The target is a bacterial nitrogenase.

Target sequence: MKKIAVYGKAGIGKSTTSSNLSAALSHMGEKVMQIGCDPKRDSIATLCGRLMPTIMDQVRKFDVVDEKILSEVIFEGYNGILGCESGGPKPGTGCAGKGVNLALQLLDKFKVLERYGITFALFDVLGDVVCGGFAQPMRAGFAREIYLVTCGELLSIYQTNNIAKAVVKVNSLGVDVGVAGLINNMRGVAHEEDIVEAFAEVLGVPVIQHIPRSKLVQQAEFKGQTVIQTFPDSDQAEVYRSLARKILANDKVYIPTPTDMAHLKELVAKLDKKSA

Starting minibinder sequence: ESPYAARARAVEAAPDVPNEDLVRELFDALFDLLYQIQEGEIDPDLLEYARAALRRLQAHRRSHPEEADRALVRFLGSPESTRRFLAVAERIQ

Predicted starting complex, target first:
Amino acid sequence: MKKIAVYGKAGIGKSTTSSNLSAALSHMGEKVMQIGCDPKRDSIATLCGRLMPTIMDQVRKFDVVDEKILSEVIFEGYNGILGCESGGPKPGTGCAGKGVNLALQLLDKFKVLERYGITFALFDVLGDVVCGGFAQPMRAGFAREIYLVTCGELLSIYQTNNIAKAVVKVNSLGVDVGVAGLINNMRGVAHEEDIVEAFAEVLGVPVIQHIPRSKLVQQAEFKGQTVIQTFPDSDQAEVYRSLARKILANDKVYIPTPTDMAHLKELVAKLDKKSA
Amino acid sequence: ESPYAARARAVEAAPDVPNEDLVRELFDALFDLLYQIQEGEIDPDLLEYARAALRRLQAHRRSHPEEADRALVRFLGSPESTRRFLAVAERIQ
């Protein structure tokens, strides 16, 4: 069984990337489960065709944490992919990790991954928060292989650097975890591939995939679907399949070397000026 | 009324805290403490919270060593990760 975590700040396209990756992996023969570790409930929406109830909401509704809750929080979506949503308190309230913690406890206590014969688990994790609750997917029994979704925008690079700092902290506590690479979900920034490659070099990790911006992503989302499902023969679908092949074959992680904001600002500014 | 002071009192006052909860409490405290050490500004209440969690975990390890070892290995992934984690934790004593 392979387990990965995909981290990214809100709005970076983390869940789009995760869901297309899950769909591609399923077509490669993996029994995939995607675990949304986000207070929002939109991680598995394009796999299930609609927004699904969260673990936090269903536990509150039924006031139950025994095995019976599993049928109310685990859903089957596209191509037999299983999914759940952690949920949590509303955005902007303290530590939003309570829902993530509960979700991980349920997966562990009831042996969910083993029970459902999962061969590939994908933790789709919000990277915006500073509290330790969102570090919980990095602990043993979940995901030691971390992928960071970024783009070439300065503020996105800054936030990705902060996630790399969290990985270093968890690793320094004795946990066997590392960053396997960056996923560049491109926004169309000038020199964006060069910027993200330069940032990857600073971190000491590879760029696993540059994902070009495509209108097909939004078109598929209007149908409640992934690009893999809606446009399987497209160039964009092949990009997600290429990402899936690379991740499935990968067994390497790195302890990243995050840096300060002044260095990152200088790096981006230098590459931005190349077009002048 | 620091949130860490409240957490320290709760950890000390709860004799029936499950061992997995003790490991999680200590992990969370150490994670936050490593951030403060990096910034050069250590909140004394956070340090006391970490120490309280460590004291409770070590007391549990003395009274229920097999259960405690299972919880640590389950949380951290291996005996080696457990050894590394405890080595870091013990530096706050």
């Amino acid at each position: 069984m392979k387990k990965i975590a995909v981290y990214g700040k809100a709005g970076i396209g983390k869940s789009t990337t995760s869901s297309n990756l899950s769909a591609a992996l399923s077509h490669m023969g993996e029994k995939v489960m995607q675990i949304g570790c986000d207070p929002k409930r939109d991680s598995i929406a394009t796999l299930c065709g609609r927004l699904m109830p969260t673990i936090m909401d269903q536990v509150r509704k039924f006031d139950v944490v025994d095995e019976k809750i599993l049928s109310e929080v685990i859903f089957e979506g596209y191509n037999g992919i299983l999914g759940c949503e952690s949920g949590g308190p509303k955005p902007g309230t303290g530590c939003a990790g309570k829902g993530v913690n509960l979700a991980l406890q349920l997966l562990d206590k009831f042996k969910v991954l083993e029970r459902y014969g999962i061969t590939f688990a994908l933790f789709d994790v919000l990277g915006d928060v500073v509290c330790g609750g969102f570090a919980q997917p990095m602990r043993a029994g979940f995901a030691r292989e971390i992928y960071l979704v970024t783009c070439g925008e300065l503020l996105s690079i800054y936030q990705t650097n902060n996630i790399a700092k969290a990985v270093v902290k968890v690793n320094s506590l004795g946990v066997d975890v590392g960053v396997a690479g960056l996923i560049n979900n491109m926004r169309g920034v000038a020199h964006e591939e060069d910027i993200v490659e330069a940032f990857a070099e600073v971190l000491g990790v590879p760029v696993i995939q540059h994902i070009p911006r495509s209108k097909l992503v939004q078109q598929a989302e209007f149908k409640g679907q992934t690009v893999i499902q809606t446009f399987p023969d497209s160039d964009q679908a092949e990009v997600y399949r290429s990402l899936a092949r690379k991740i499935l074959a990968n067994d390497k992680v790195y302890i990243p070397t995050p840096t300060d904001m002044a260095h990152l600002k200088e790096l981006v500014a230098k590459l931005d000026k190349k077009s002048a | 009324e620091s949130p860490y002071a409240a957490r320290a009192r709760a950890v000390e006052a709860a004799p029936d805290v499950p061992n997995e909860d003790l490991v999680r409490e200590l992990f969370d405290a150490l994670f936050d403490l490593l951030y403060q050490i990096q910034e050069g500004e250590i909140d004394p209440d956070l340090l006391e919270y970490a120490r309280a969690a460590l004291r409770r975990l070590q007391a549990h390890r003395r009274s229920h060593p097999e259960e405690a070892d299972r919880a640590l290995v389950r949380f951290l992934g291996s005996p080696e990760s457990t050894r590394r984690f405890l080595a870091v934790a013990e530096r706050i004593q």

All structures and binding effects described here are computed, not measured.

## Round 1

How do Arg24Val, Leu34Val and Phe85Leu affect the starting binder, where Arg24 grazes target Asn101, Gln105 and Gln136, while Leu34 and Phe85 rest against target Leu173?

Predicted affinity decreases sharply, so the starting design remains the parent, the design on which substitutions are made. No reliable bound arrangement emerges. Smaller side chains may leave target Leu173 poorly covered, though no substitution is tested alone.

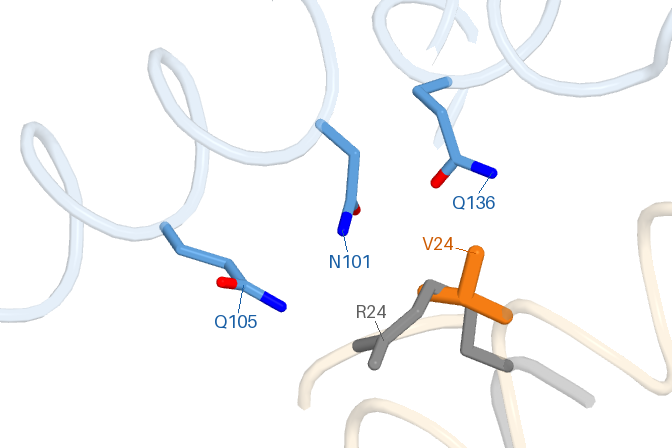
Arg24Val near target Asn101, Gln105 and Gln136, with the old side chain gray, the new one orange and target residues blue. Each close-up shows one of several predicted models, with close polar atoms joined by dashes; the description keeps to bonds found in a majority of the models.

## Round 2

Leu76, in binder helix 4, only brushes target Ala140 and Val175. What does Leu76Phe do?

The variant ranks higher and becomes the parent. Phe76 settles against target Val175, while binder Asp28 and Phe31 gain contacts with target Gly132 and Val130, respectively. The larger ring probably improves the nonpolar fit in this design.

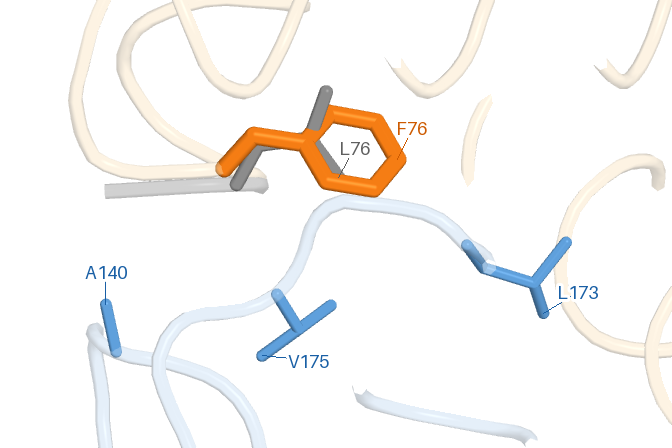
Leu76Phe beside target Ala140, Leu173 and Val175.

## Round 3

What follows from Asp28Asn, Asp32Leu, Gln38Arg and Arg84Ser, given that the old residues hydrogen-bond, in order, to the target's Gln136, Gly132 backbone, Lys169 and Asn171 backbone?

A far weaker binder is expected, and the parent stays. The variant cannot be placed on the target with confidence. Leucine's side chain cannot hydrogen-bond, serine has little reach, and arginine may repel target Lys169, so several polar links could fail together.

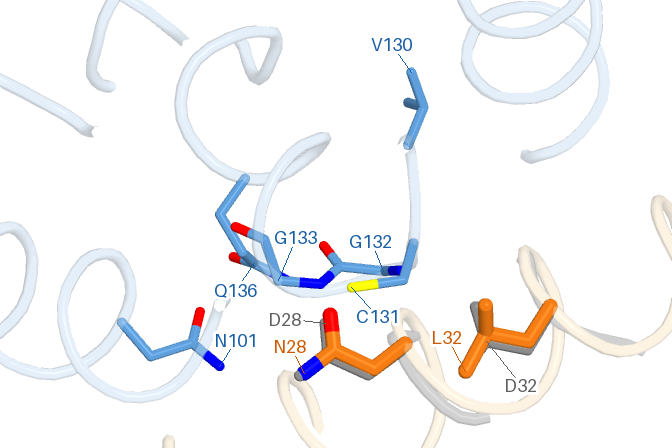
Asp28Asn and Asp32Leu, overlaid on the parent's pose, near target Gly132, Gly133 and Gln136.

## Round 4

Binder Asp21 skims target Gln105, Phe31 nestles among target residues including Cys131, Ala166 and Val170, and Phe76 meets target Val175. How do Asp21Leu, Phe31Leu and Phe76Trp fare?

They rank far lower and are dropped. Without a dependable pose the cause is uncertain, but leucine may underfill the site occupied by the Phe31 ring.

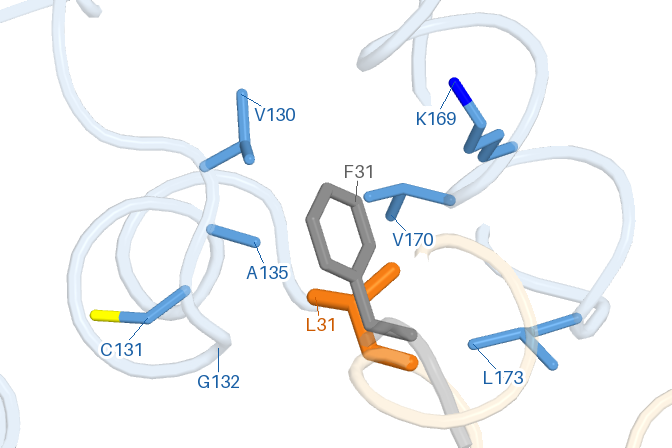
Phe31Leu among target Val130, Cys131, Gly132, Lys169 and Val170.

## Round 5

What about Asp28Ala, Leu34Gln, Tyr35Glu and Gly77Val? In the parent, Asp28 hydrogen-bonds to target Gln136, Leu34 touches target Lys169 and Leu173, Tyr35 lies against that lysine, and loop residue Gly77 grazes target Ala140.

Predicted affinity decreases, leaving the parent in place. Gln34 hydrogen-bonds to target Ser172, Glu35 forms a salt bridge with target Lys169, and Val77 presses on target Ala140. However, the hydrogen bonds from binder positions 28 and 38 disappear. Those losses, with a more polar residue at 34, may outweigh the gains.

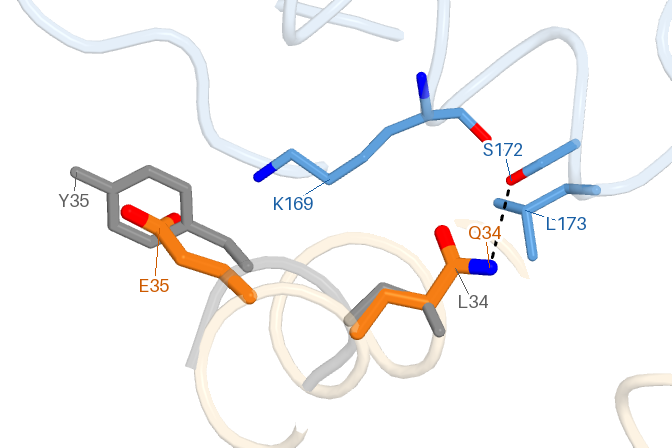
Leu34Gln and Tyr35Glu with target Lys169, Ser172 and Leu173.

## Round 6

What happens when Tyr35Thr alone removes the helix 2 ring that leans on target Lys169?

This design is expected to be a stronger binder and is carried forward. Thr35 hydrogen-bonds to the lysine, suggesting that a compact hydroxyl group suits this spot. Binder Arg84 also gains a hydrogen bond to the target's Gly174 backbone, and binder Arg74 no longer sits near the like-charged target Lys111.

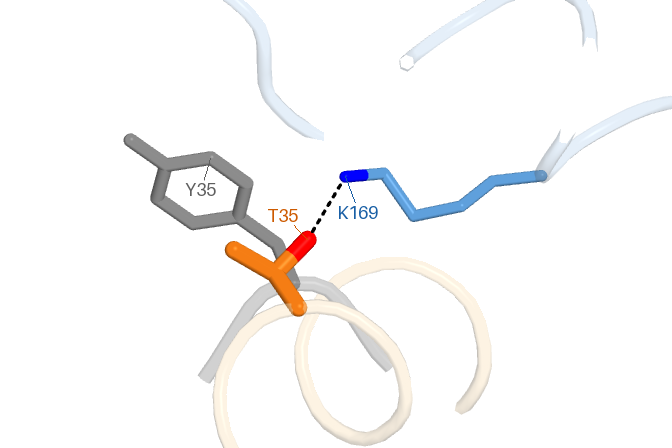
Tyr35Thr next to target Lys169.

## Round 7

Binder Arg24 now lies against target Gln136, Gln38 hydrogen-bonds to target Lys169, and His60 in helix 3 has no lasting target contact. Where do Arg24Glu, Gln38Glu and His60Val lead?

Predicted affinity increases, and all three enter the parent. Glu24 forms a salt bridge with target Arg139 and hydrogen bonds with target Asn101 and Gln136, although binder Asp28 loses its own bond to Gln136. Glu38 pairs with the charge of target Lys169, while Val60 stays off the interface. Matching acids to the target's basic residues is the likely benefit, but their shares cannot be separated.

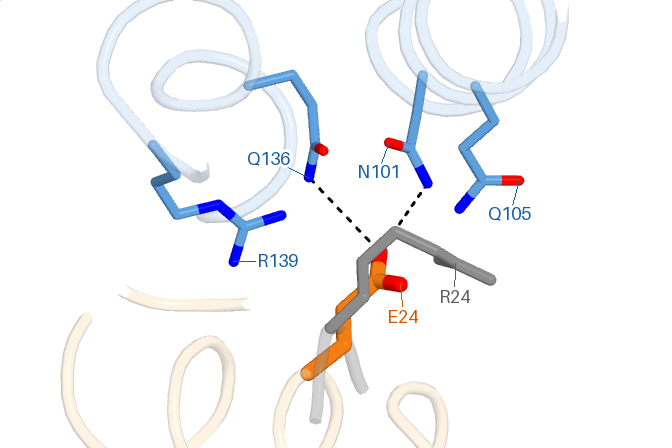
Arg24Glu with target Asn101, Gln105, Gln136 and Arg139.

## Round 8

What comes of His64Ser, at a binder loop position with no persistent target contact?

The ranking is about the same, and the parent keeps His64. Serine does not engage the target either, which probably explains the result.

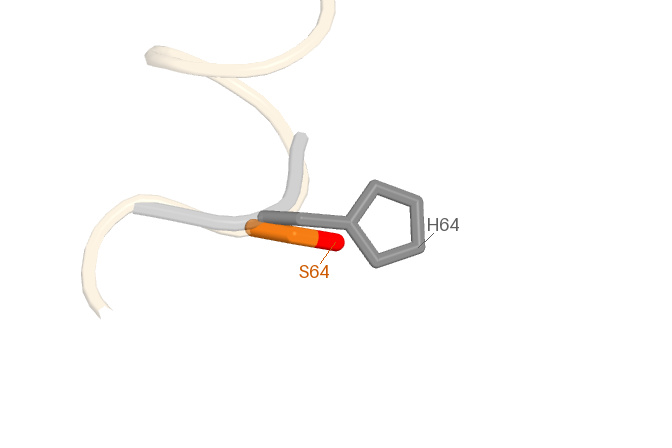
His64Ser, with no target residue near enough to draw.

## Round 9

Pro3, in binder helix 1, has no regular partner on the target. How does Pro3Arg compare?

Predicted affinity is essentially unchanged, and the substitution is not kept. Arg3 also finds no partner, so its charge seems to matter little.

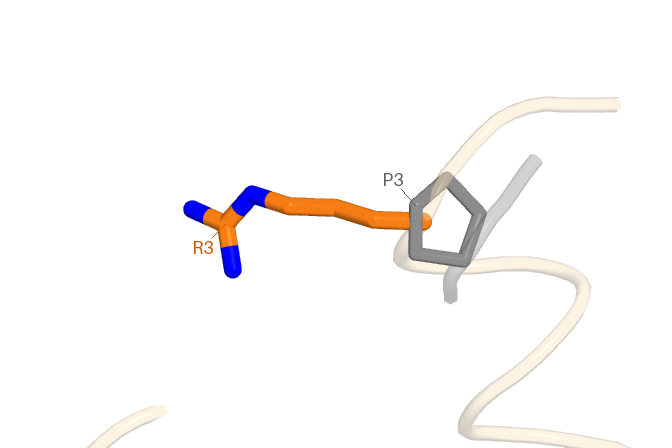
Pro3Arg, with no target residue within drawing range.

## Round 10

What is the effect of Ala8Arg, Pro18Ser, Glu20Tyr and Phe76Leu, when only Phe76 among the old residues has a steady contact, with target Val175?

The combination ranks higher and takes over as parent. Tyr20, in helix 2, lies against target Arg139 and hydrogen-bonds to it. Arg8 and Ser18 make no lasting contact, and Leu76 only skims target Ala140, Leu173 and Val175. The tyrosine may more than repay the lost packing at 76, though no variant isolates it.

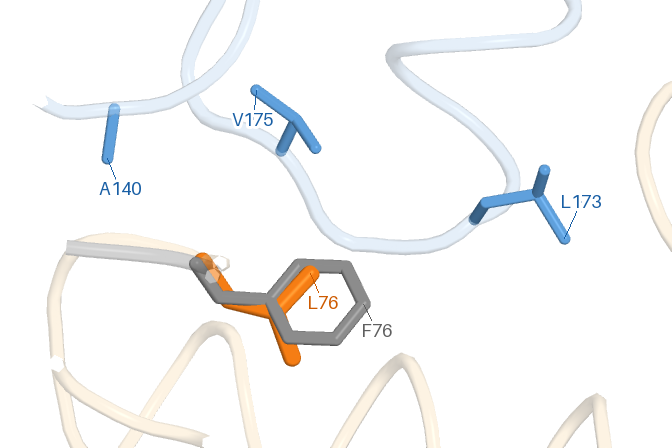
Phe76Leu near target Ala140, Leu173 and Val175.

## Round 11

In this parent, Glu24 hydrogen-bonds to target Asn101, Glu38 forms a salt bridge with target Lys169, and Phe75 in helix 4 rests on target Arg139. What do Glu24Lys, Glu38Val and Phe75Tyr bring?

The variant is expected to be a weaker binder and is set aside. Tyr75 adds a hydrogen bond to target Gln136, but Lys24 merely touches target Asn101, Val38 loses contact, and binder Asp28 leaves target Gly132. Removing two acids from near basic target residues plausibly contributes.

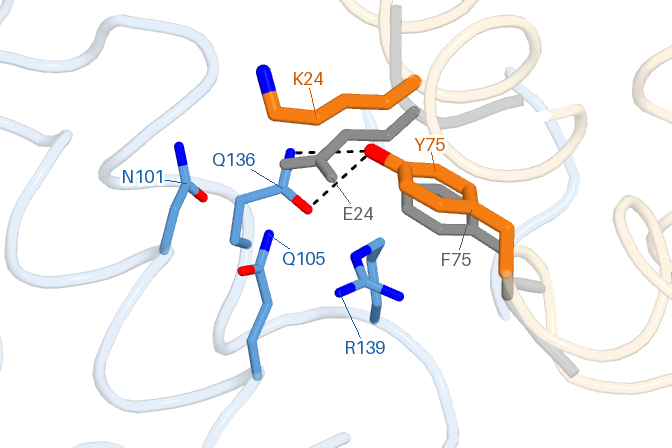
Phe75Tyr and Glu24Lys with target Asn101, Gln105, Gln136 and Arg139.

## Round 12

What if Phe75Tyr, beside target Arg139, comes instead with Leu34Ala and Glu38Ala, replacing a leucine on target Lys169 and Leu173 and the glutamate paired with that lysine?

Predicted affinity decreases, so the parent stands. Neither alanine keeps a steady contact. Tyr75 again bonds to target Gln136, and binder Asp28 again leaves target Gly132. The lost packing and salt bridge are likely costs, but the tyrosine could be one too.

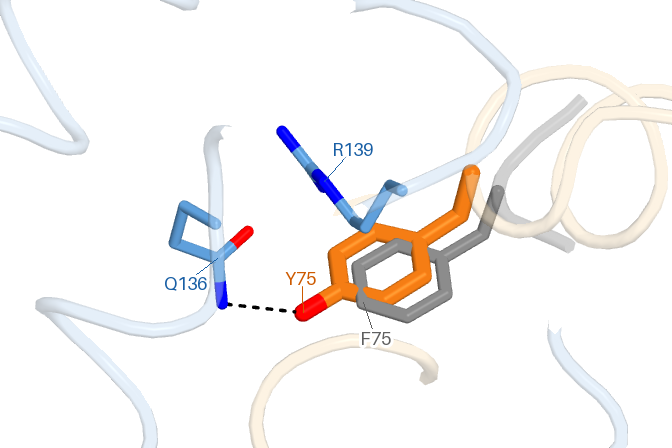
Phe75Tyr beside target Gln136 and Arg139.

## Round 13

Binder Leu30 and Leu34 both touch target Leu173, while Arg84 in helix 5 hydrogen-bonds to the target backbone at Asn171 and Gly174. How does the design respond to Leu30Met, Leu34Ala and Arg84Lys?

It ranks lower, and none is retained. Met30 preserves its contact, but Ala34 only grazes target Lys169, and Lys84 touches target Gly174 without either hydrogen bond. Alanine is probably too short, and lysine's single amine may be unable to bridge two backbone sites as arginine does.

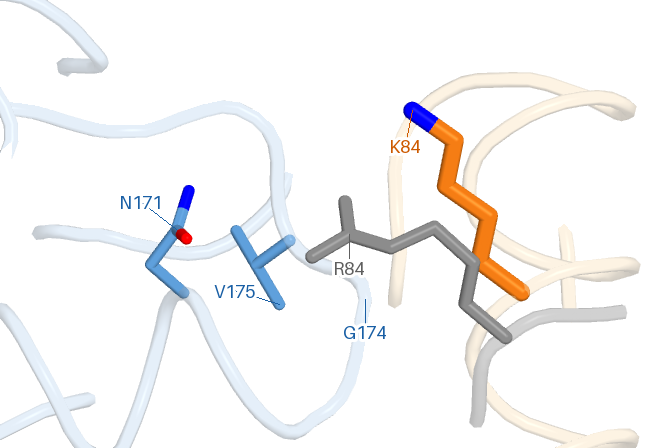
Arg84Lys near target Asn171, Gly174 and Val175.

## Round 14

What results from Phe27Leu, Phe31Tyr and Phe85Leu? Binder Phe27 covers target Val170, Leu173 and Val175, Phe31 sits among target Cys131, Gly132, Ala166, Lys169 and Val170, and Phe85 meets target Leu173.

Predicted affinity decreases steeply, and the parent is kept. No trustworthy pose is found. The leucines may leave gaps and the tyrosine may bury a hydroxyl in a snug nonpolar site, but neither idea is tested separately.

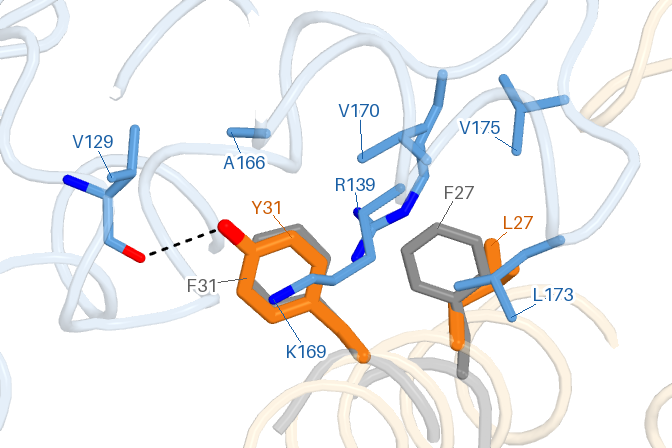
Phe31Tyr and Phe27Leu with target Ala166, Lys169, Val170, Leu173 and Val175.

## What the predictions favor

The best design is the parent from round 10, which ranks far higher than the start. It carries Ala8Arg, Pro18Ser, Glu20Tyr, Arg24Glu, Tyr35Thr, Gln38Glu and His60Val, with position 76 back to leucine.

Final sequence: ESPYAARRRAVEAAPDVSNYDLVEELFDALFDLLTQIEEGEIDPDLLEYARAALRRLQAVRRSHPEEADRALVRFLGSPESTRRFLAVAERIQ

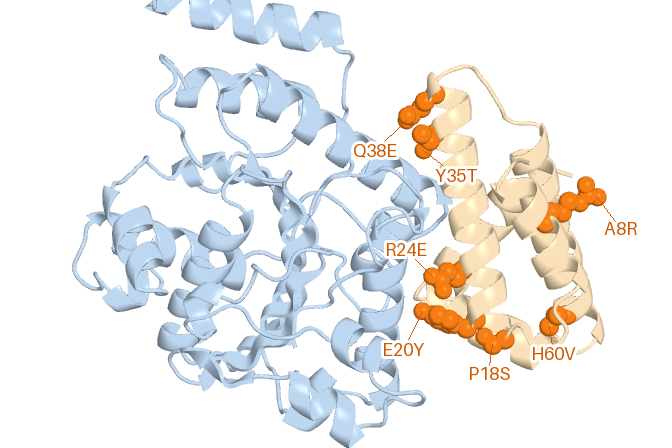
The final complex, with the target pale blue, the binder pale orange and side chains that differ from the start as orange spheres.

The predictions favor a core of large nonpolar side chains: binder Phe27, Leu30, Leu34 and Phe85 around target Leu173, and Phe31 between the target's Cys131 and Val170.

Around that core, they favor polar partners matched to the target. Binder Thr35 and Glu38 serve target Lys169, Tyr20 meets target Arg139, and Glu24 bonds to target Asn101. Binder Asp28 pairs with target Lys98, while binder Asp32 and Arg84 hold the target backbone.

They disfavor shrinking the core, making it more polar, removing these acids or replacing Arg84, although all of that evidence comes from combined substitutions. An extra hydrogen bond or salt bridge is not enough to raise predicted affinity in the variants that give up several established contacts to gain it.